The target is a response regulator from Pedobacter.

Target sequence: MPKHISSTPKIFILDDDHDILNSLTELFKSENFRVSSATDACNLYERLDEFGPDLLLLDVVLKVDNGNRICEELKADSRYSHIPIILMSAIYNFHRQTSSSPVFADDYIDKPFSNDEILEKVLTLLRQD

Starting minibinder sequence: SKDFRYFQLAYYQKQFKDFSKFAKEADKKSGDSERDREERRWRELIISAFERSVEIIKEMIAQ

Computed backbone of the complex, before any changes:
């Protein structure tokens, strides 16, 4: 059944909450992921090019950045459009509350969430081969 | 569960408080550029969304 055991899955996490980053980093490392993380979008494309993630966890509410806009930009750029993105938000159904067009991420999760909840969503998207 | 909803409420209330404090400080430093105006609109949107989220969770707890 499983086909791709030759490489360790890589996850990039963008969230300005250090406690969230530390908790997710420990979770995914314990699940044999390589993890890279950032608290802002400074040099984001350079970091993505260097790390080459298989999946991106992206916070919608970043202090000086708009996570929805970042998601739109990544999906519109052929270099990154194939990376699955999960949008995380501390705002109930934020992607459906705004008057702007919905952002097309691969999945969404409301904060706070359990380790099992986020891990299941990540593994589901990575299993889509 | 009710325990999760109370935890969720406390989390949203803290996020709302922390972001509101950040927004007040950011508004003091904000100028009149198009980027500054867009950033202010984004902060206002987020504050309103936090308020709605808190109210929604309170209603779920009351049921």
């Amino acid at each position: 059944m499983p086909k791709h055991i030759s490489s360790t899955p890589k996850i990039f996490i963008l969230d300005d909450d250090h406690d969230i980053l530390n908790s997710l980093t420990e979770l995914f490392k314990s699940e044999n992921f390589r993890v890279s993380s950032a608290t802002d979008a400074c040099n984001l494309y350079e970091r993505l090019d260097e790390f080459g993630p298989d999946l991106l966890l992206l916070d919608v509410v970043l202090k000086v950045d708009n996570g929805n806009r970042i998601c739109e930009e990544l999906k519109a750029d052929s270099r990154y459009s194939h990376i699955p993105i999960i949008l995380m938000s501390a705002i109930y159904n934020f992607h459906r509350q705004t008057s702007s067009s919905p952002v097309f991420a691969d999945d969404y999760i409301d904060k706070p969430f359990s380790n099992d909840e986020i891990l299941e969503k990540v593994l589901t998207l990575l299993r889509q081969d | 569960s009710k325990d999760f909803r109370y935890f969720q409420l406390a989390y949203y209330q803290k996020q709302f408080k922390d972001f509101s404090k950040f927004a007040k400080e950011a508004d003091k430093k904000s100028g009149d550029s198009e980027r500054d105006r867009e950033e202010r609109r984004w902060r206002e949107l987020i504050i309103s969304a936090f308020e709605r989220s808190v109210e929604i969770i309170k209603e779920m707890i009351a049921q």

The structures and binding effects described here are a model's predictions, presumably reasonable guesses, and none has been measured.

## Mutant 1

Each mutant is compared with the reference, the best binder so far, initially the starting design. On the binder's second helix, I46 rests against target V61, I91 and F94, while R52 grazes target Q97. Do I46→V and R52→N raise or lower predicted affinity?

Result: Neither, so the reference stays. V46 keeps only V61, while N52 hydrogen-bonds to Q97. The new bond may offset the lost packing.

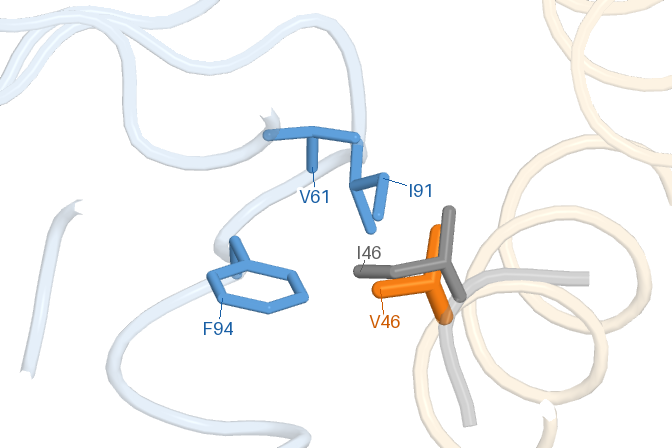
I46→V near target V61, I91 and F94, with the old side chain gray, the new one orange and target residues blue. The close-ups each come from a single predicted structure, whose polar contacts are dashed; a bond that most other predictions lack is treated as absent in the text.

## Mutant 2

On the binder's first helix, Q8 touches target P112 and Q15 touches target A90. Do Q8→S and Q15→A undermine the reference's predicted binding?

Result: Yes, they undermine it. The model cannot place this mutant confidently. Both shorter side chains may fall short of the target's loops.

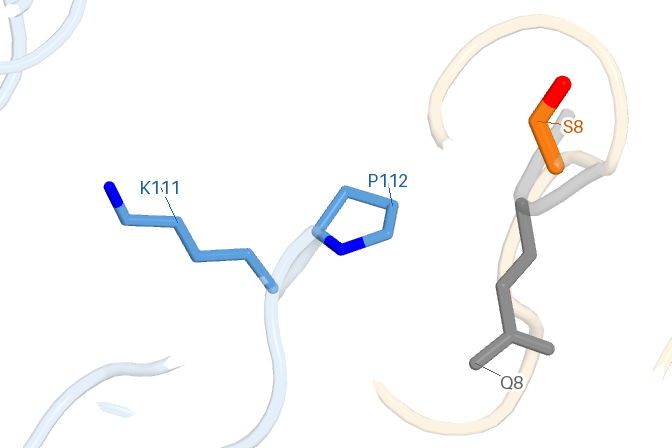
Q8→S, laid onto the earlier design's pose, near target K111 and P112.

## Mutant 3

Binder F22 lies against target K63, and binder A49 against target I91 and F94. Are F22→I and A49→I predicted to improve on the reference?

Result: No, they are a step backward, with an uncertain pose. Losing the flat ring at 22 could matter, as could isoleucine's branching close to the backbone at 49.

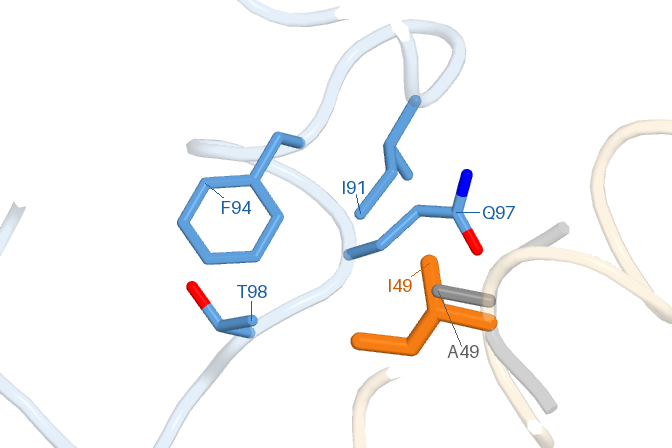
A49→I near target I91, F94, Q97 and T98.

## Mutant 4

Binder F7 covers target P112. Binder S53 touches target Y92 and hydrogen-bonds to its backbone. Does a mutant with F7→S and S53→N gain or lose predicted affinity?

Result: It loses affinity, and no reliable pose emerges. Serine cannot cover a proline as an aromatic ring does, and asparagine may not fit the short hydrogen bond's geometry.

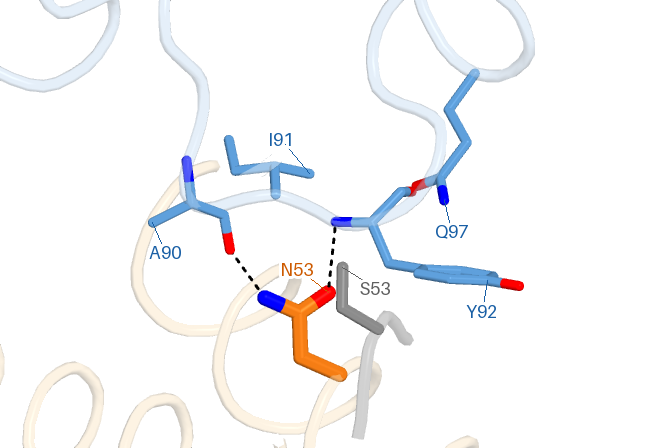
S53→N near target A90, I91, Y92 and Q97.

## Mutant 5

Binder E38 forms a salt bridge with target R69, and binder R52 brushes target Q97. Do E38→F and R52→M weaken the modelled binding?

Result: Yes, they weaken it, leaving the pose unclear. Phenylalanine cannot form the salt bridge, a plausible cost, though methionine may contribute too.

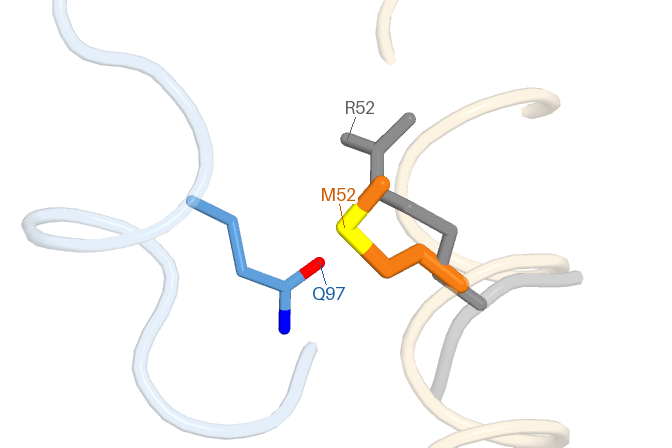
R52→M near target Q97.

## Mutant 6

Near the binder's E38, which pairs with target R69, its W42 sits against target N66 and F94. Should we expect E38→T with W42→A to be an improvement?

Result: No, this is a large predicted step backward, without a trustworthy pose. Removing both a charge pair and a broad ring probably leaves this end of the second helix poorly anchored.

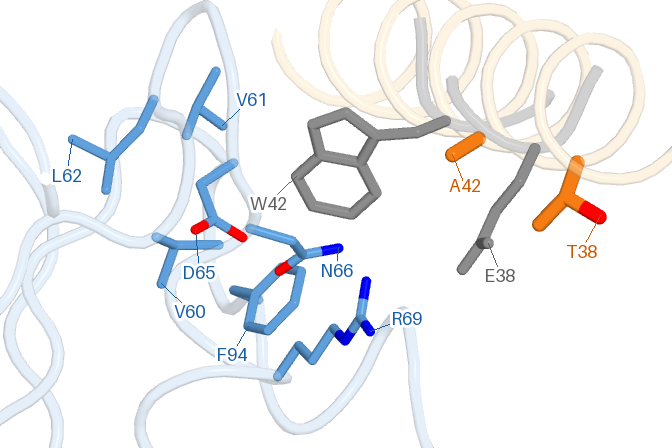
W42→A and E38→T near target V60, V61, N66, R69 and F94.

## Mutant 7

Binder Q15 touches target A90, and binder F50 meets target A90 and I91. Which way do Q15→E and F50→M move predicted affinity?

Result: It rises, and both changes enter the reference. M50 nestles against V61 and I91, perhaps because a flexible chain suits these branched hydrophobic residues. E15 still touches A90 but lies near the like-charged target D17, so its contacts suggest no obvious benefit.

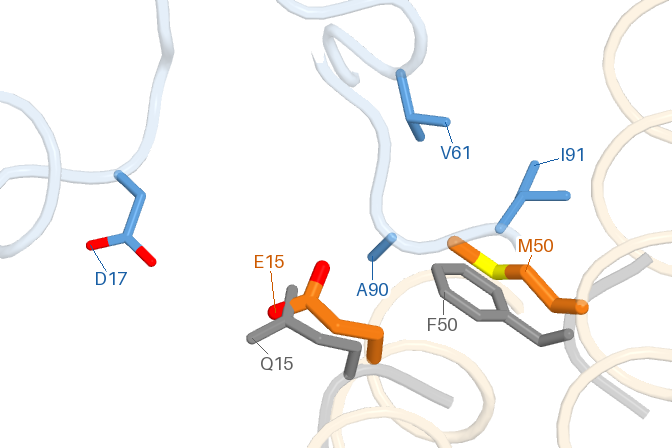
F50→M and Q15→E near target D17, V61, A90 and I91.

## Mutant 8

Binder Y11 spans target A90, K111 and P112, while binder I46 touches target V61, I91 and F94. Do Y11→E and I46→V erode the new reference's predicted binding?

Result: Yes, severely. E11 finds no stable partner, and V46 keeps only V61. Binder F22 picks up target V64, but binder I57 leaves target Y92. Since mutant 1 tolerates V46, the missing tyrosine is the likelier cause.

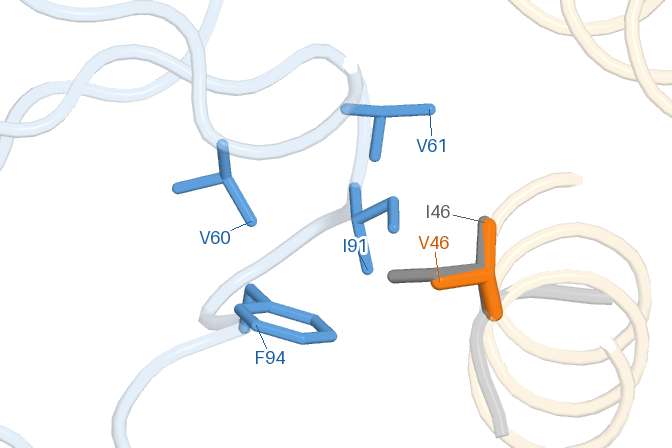
I46→V near target V60, V61, I91 and F94.

## Mutant 9

Binder F7 rests on target P112, and binder A49 now touches only target I91. Does the model favor F7→D with A49→Y over the reference?

Result: No, predicted binding falls. D7 makes no lasting contact. Y49 reaches I91, Q97 and T98, but binder W42 and I46 lose target F94, and binder M50 loses I91. The bulky tyrosine may push its neighbors away.

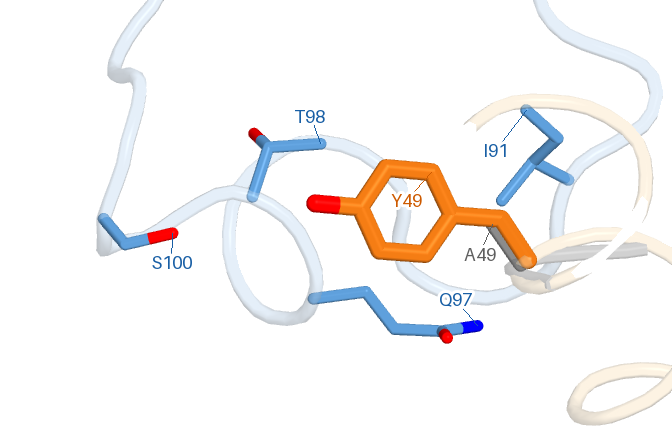
A49→Y near target I91, Q97, T98 and S100.

## Mutant 10

Binder A49 touches target I91, and binder R52 leans on target Q97. Is affinity expected to grow or shrink with A49→L and R52→N?

Result: It grows, and both changes are carried forward. L49 contacts I91, F94 and Q97, although binder I46 lets go of F94. N52 hydrogen-bonds to Q97. Leucine seems to fill available space while asparagine supplies a polar partner, and either could drive the gain.

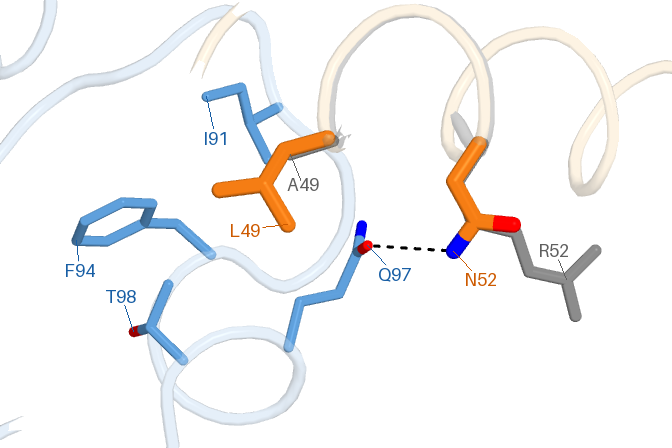
A49→L and R52→N near target I91, F94, Q97 and T98.

## Mutant 11

Binder Y12 touches target A90 and Y92 and hydrogen-bonds to the backbone of target K111. Binder M50 meets target V61 and I91. Do Y12→L and M50→I compromise predicted binding?

Result: Yes, badly. L12 retains only A90, and I50 only I91. Leucine has no hydroxyl for the backbone bond, and isoleucine lacks methionine's reach, so both may contribute.

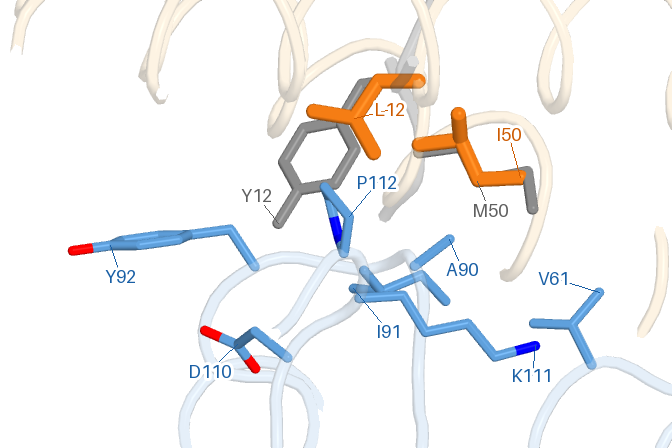
Y12→L and M50→I near target V61, A90, I91, Y92 and K111.

## Mutant 12

Binder F7 covers target P112, and binder W42 now lies across target V60, N66 and N68. Are F7→M and W42→T a predicted improvement?

Result: No, they are a major setback. M7 only skims P112, though binder Q8 gains contact there. T42 keeps just N66, and binder I46 loses target I91. Binder R35 moves away from the like-charged target R69, but that apparently cannot make up for the missing rings.

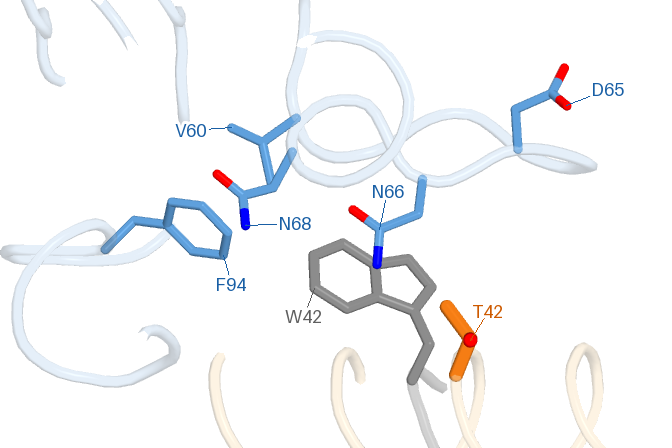
W42→T near target V60, N66, N68 and F94.

## Mutant 13

Binder M50 sits against target V61 and I91, and binder I56 against target Y92. Do M50→I and I56→V add to or subtract from computed affinity?

Result: They subtract heavily. V56 still touches Y92, but I50 merely grazes A90 and I91. Binder I46 loses I91, and binder S53 loses a hydrogen bond to target Q97. Together with mutant 11, this suggests that isoleucine fits poorly at 50.

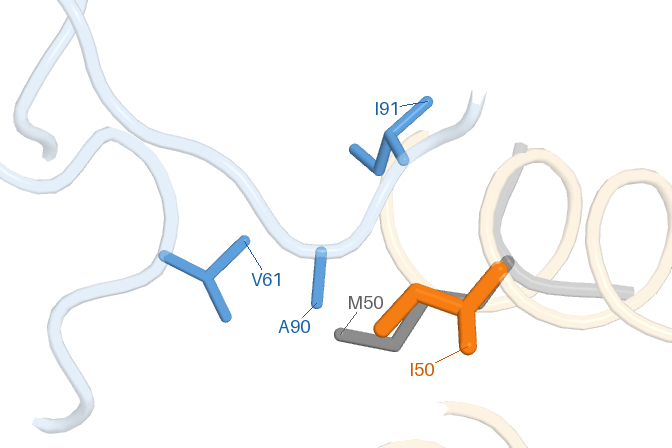
M50→I near target V61, A90 and I91.

## Mutant 14

Binder F22 lies along target K63, while binder E44 has no consistent target contact. Do F22→Y and E44→N undercut the reference's predicted binding?

Result: No, the mutant keeps pace, and the reference is retained. Y22 preserves the packing and adds a hydrogen bond to K63's backbone, apparently worth little. N44 also finds no steady partner.

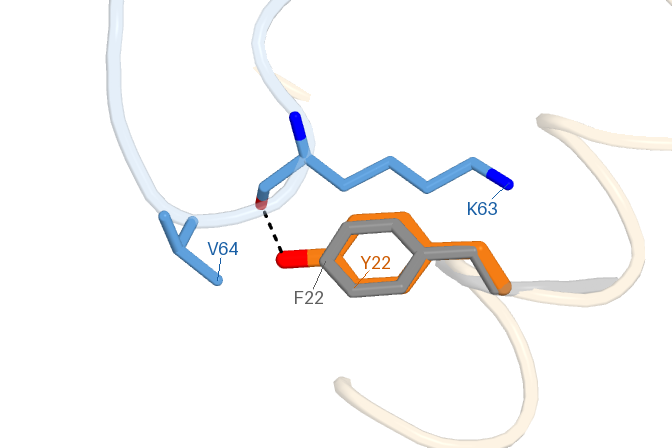
F22→Y near target K63 and V64.

## Mutant 15

Binder F22 touches target K63, and binder W42 covers target V60, N66 and N68. Is a mutant with F22→D and W42→L expected to beat the reference?

Result: No, it falls far behind. D22 touches K63 without forming a salt bridge, and L42 only brushes N66 and R69. Hydrophobicity alone seems unable to replace tryptophan's breadth.

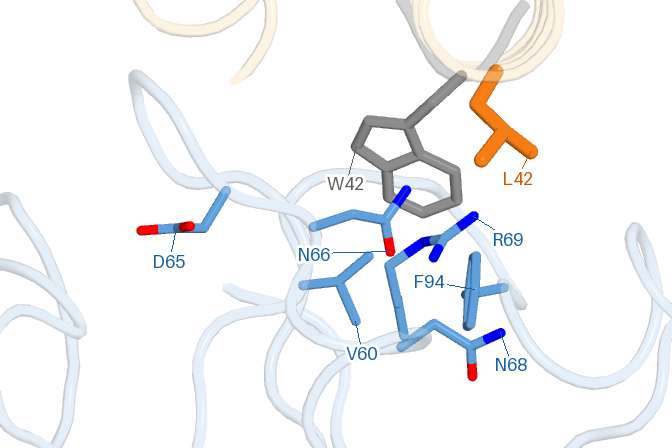
W42→L near target V60, N66, N68 and R69.

## Mutant 16

Binder F19 rests on target V61, next to the target V60, N66 and N68 patch under binder W42. Do F19→I and W42→T strengthen or weaken predicted binding?

Result: They weaken it greatly. I19 keeps V61, binder Y12 gains packing on target K111, and binder R35 withdraws from target R69. T42 again holds only N66, pointing to the lost tryptophan as the likely problem.

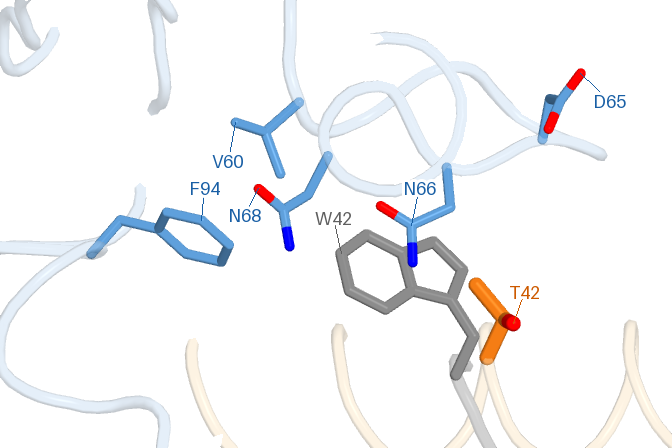
W42→T near target V60, N66, N68 and F94.

## Mutant 17

Binder R35 sits near target R69, both positively charged, and binder W42 contacts target V60, N66 and N68. Do R35→E and W42→F harm modelled binding?

Result: Yes, they harm it. E35 removes the like-charge pairing but finds no steady partner, and F42 touches only N66. Even another aromatic ring seems too small here.

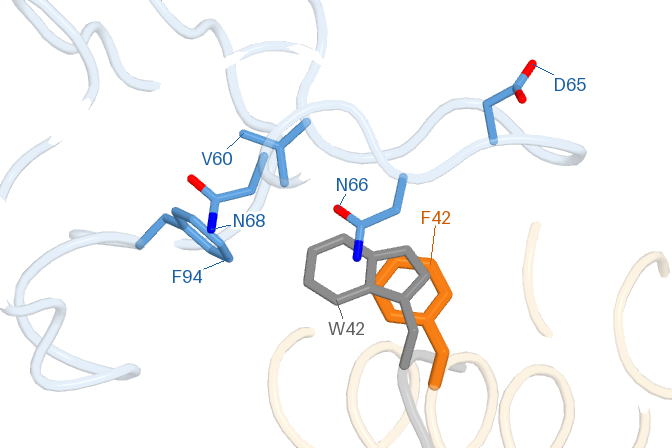
W42→F near target V60, N66, N68 and F94.

## Mutant 18

Binder F19 touches target V61, and binder I46 touches target V61 and I91. Are F19→Y and I46→V predicted to improve on the reference?

Result: Yes, they are an improvement, and both are kept. Y19 and V46 each rest on V61, and position 46 gives up I91. These contacts do not explain the gain, and neither change is tested alone.

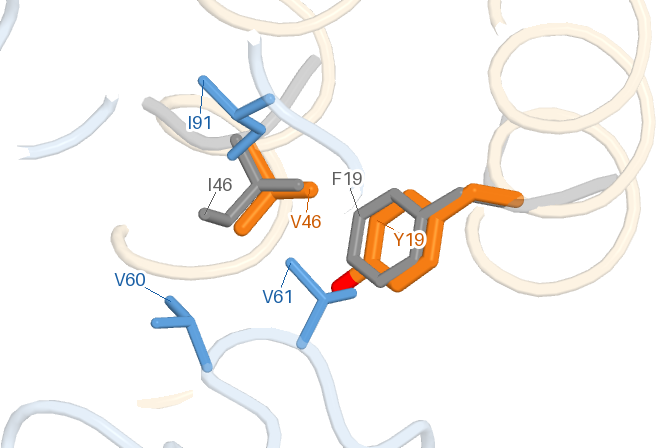
I46→V and F19→Y near target V60, V61 and I91.

## What the predictions favor

Mutant 18 is the best design overall, with a confidently modelled interface and far better predicted binding than the start. It carries Q15→E, F19→Y, I46→V, A49→L, F50→M and R52→N.

Final sequence: SKDFRYFQLAYYQKEFKDYSKFAKEADKKSGDSERDREERRWRELVISLMENSVEIIKEMIAQ

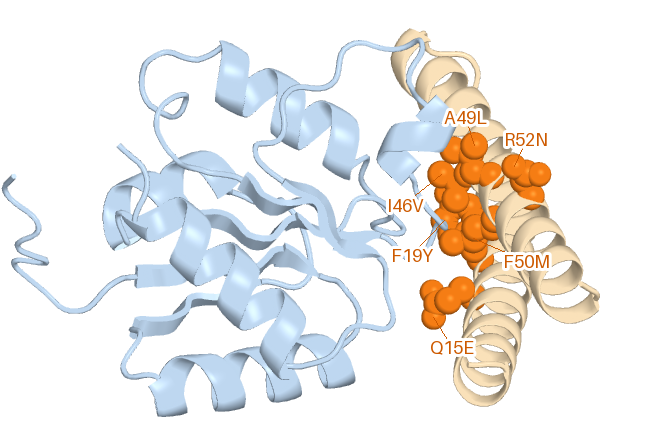
The final complex, with the target pale blue, the binder pale orange and side chains that differ from the start as orange spheres.

Because changes come in pairs, preferences at single positions are inferences. On the binder's first helix, the predictions favor aromatic rings along the target's loops: F7 on P112, Y11 across A90, K111 and P112, Y12 bonding to K111's backbone, Y19 on V61, and phenylalanine or tyrosine at 22 against K63.

On the second helix, they favor tryptophan at 42, over target V60, N66 and F94, and acidic E38 opposite target R69. The target's hydrophobic V61, I91 and F94 suit medium-sized side chains, here binder V46, L49 and M50. Small polar N52 and S53 hydrogen-bond to target Q97, with S53 also bonding to the backbone of target Y92, whose side chain meets binder I56, I57 and M60.

The predictions argue against shrinking W42, trading the first helix's rings for small, aliphatic or acidic residues, removing the charge at 38, or placing isoleucine or tyrosine at 49 or isoleucine at 50.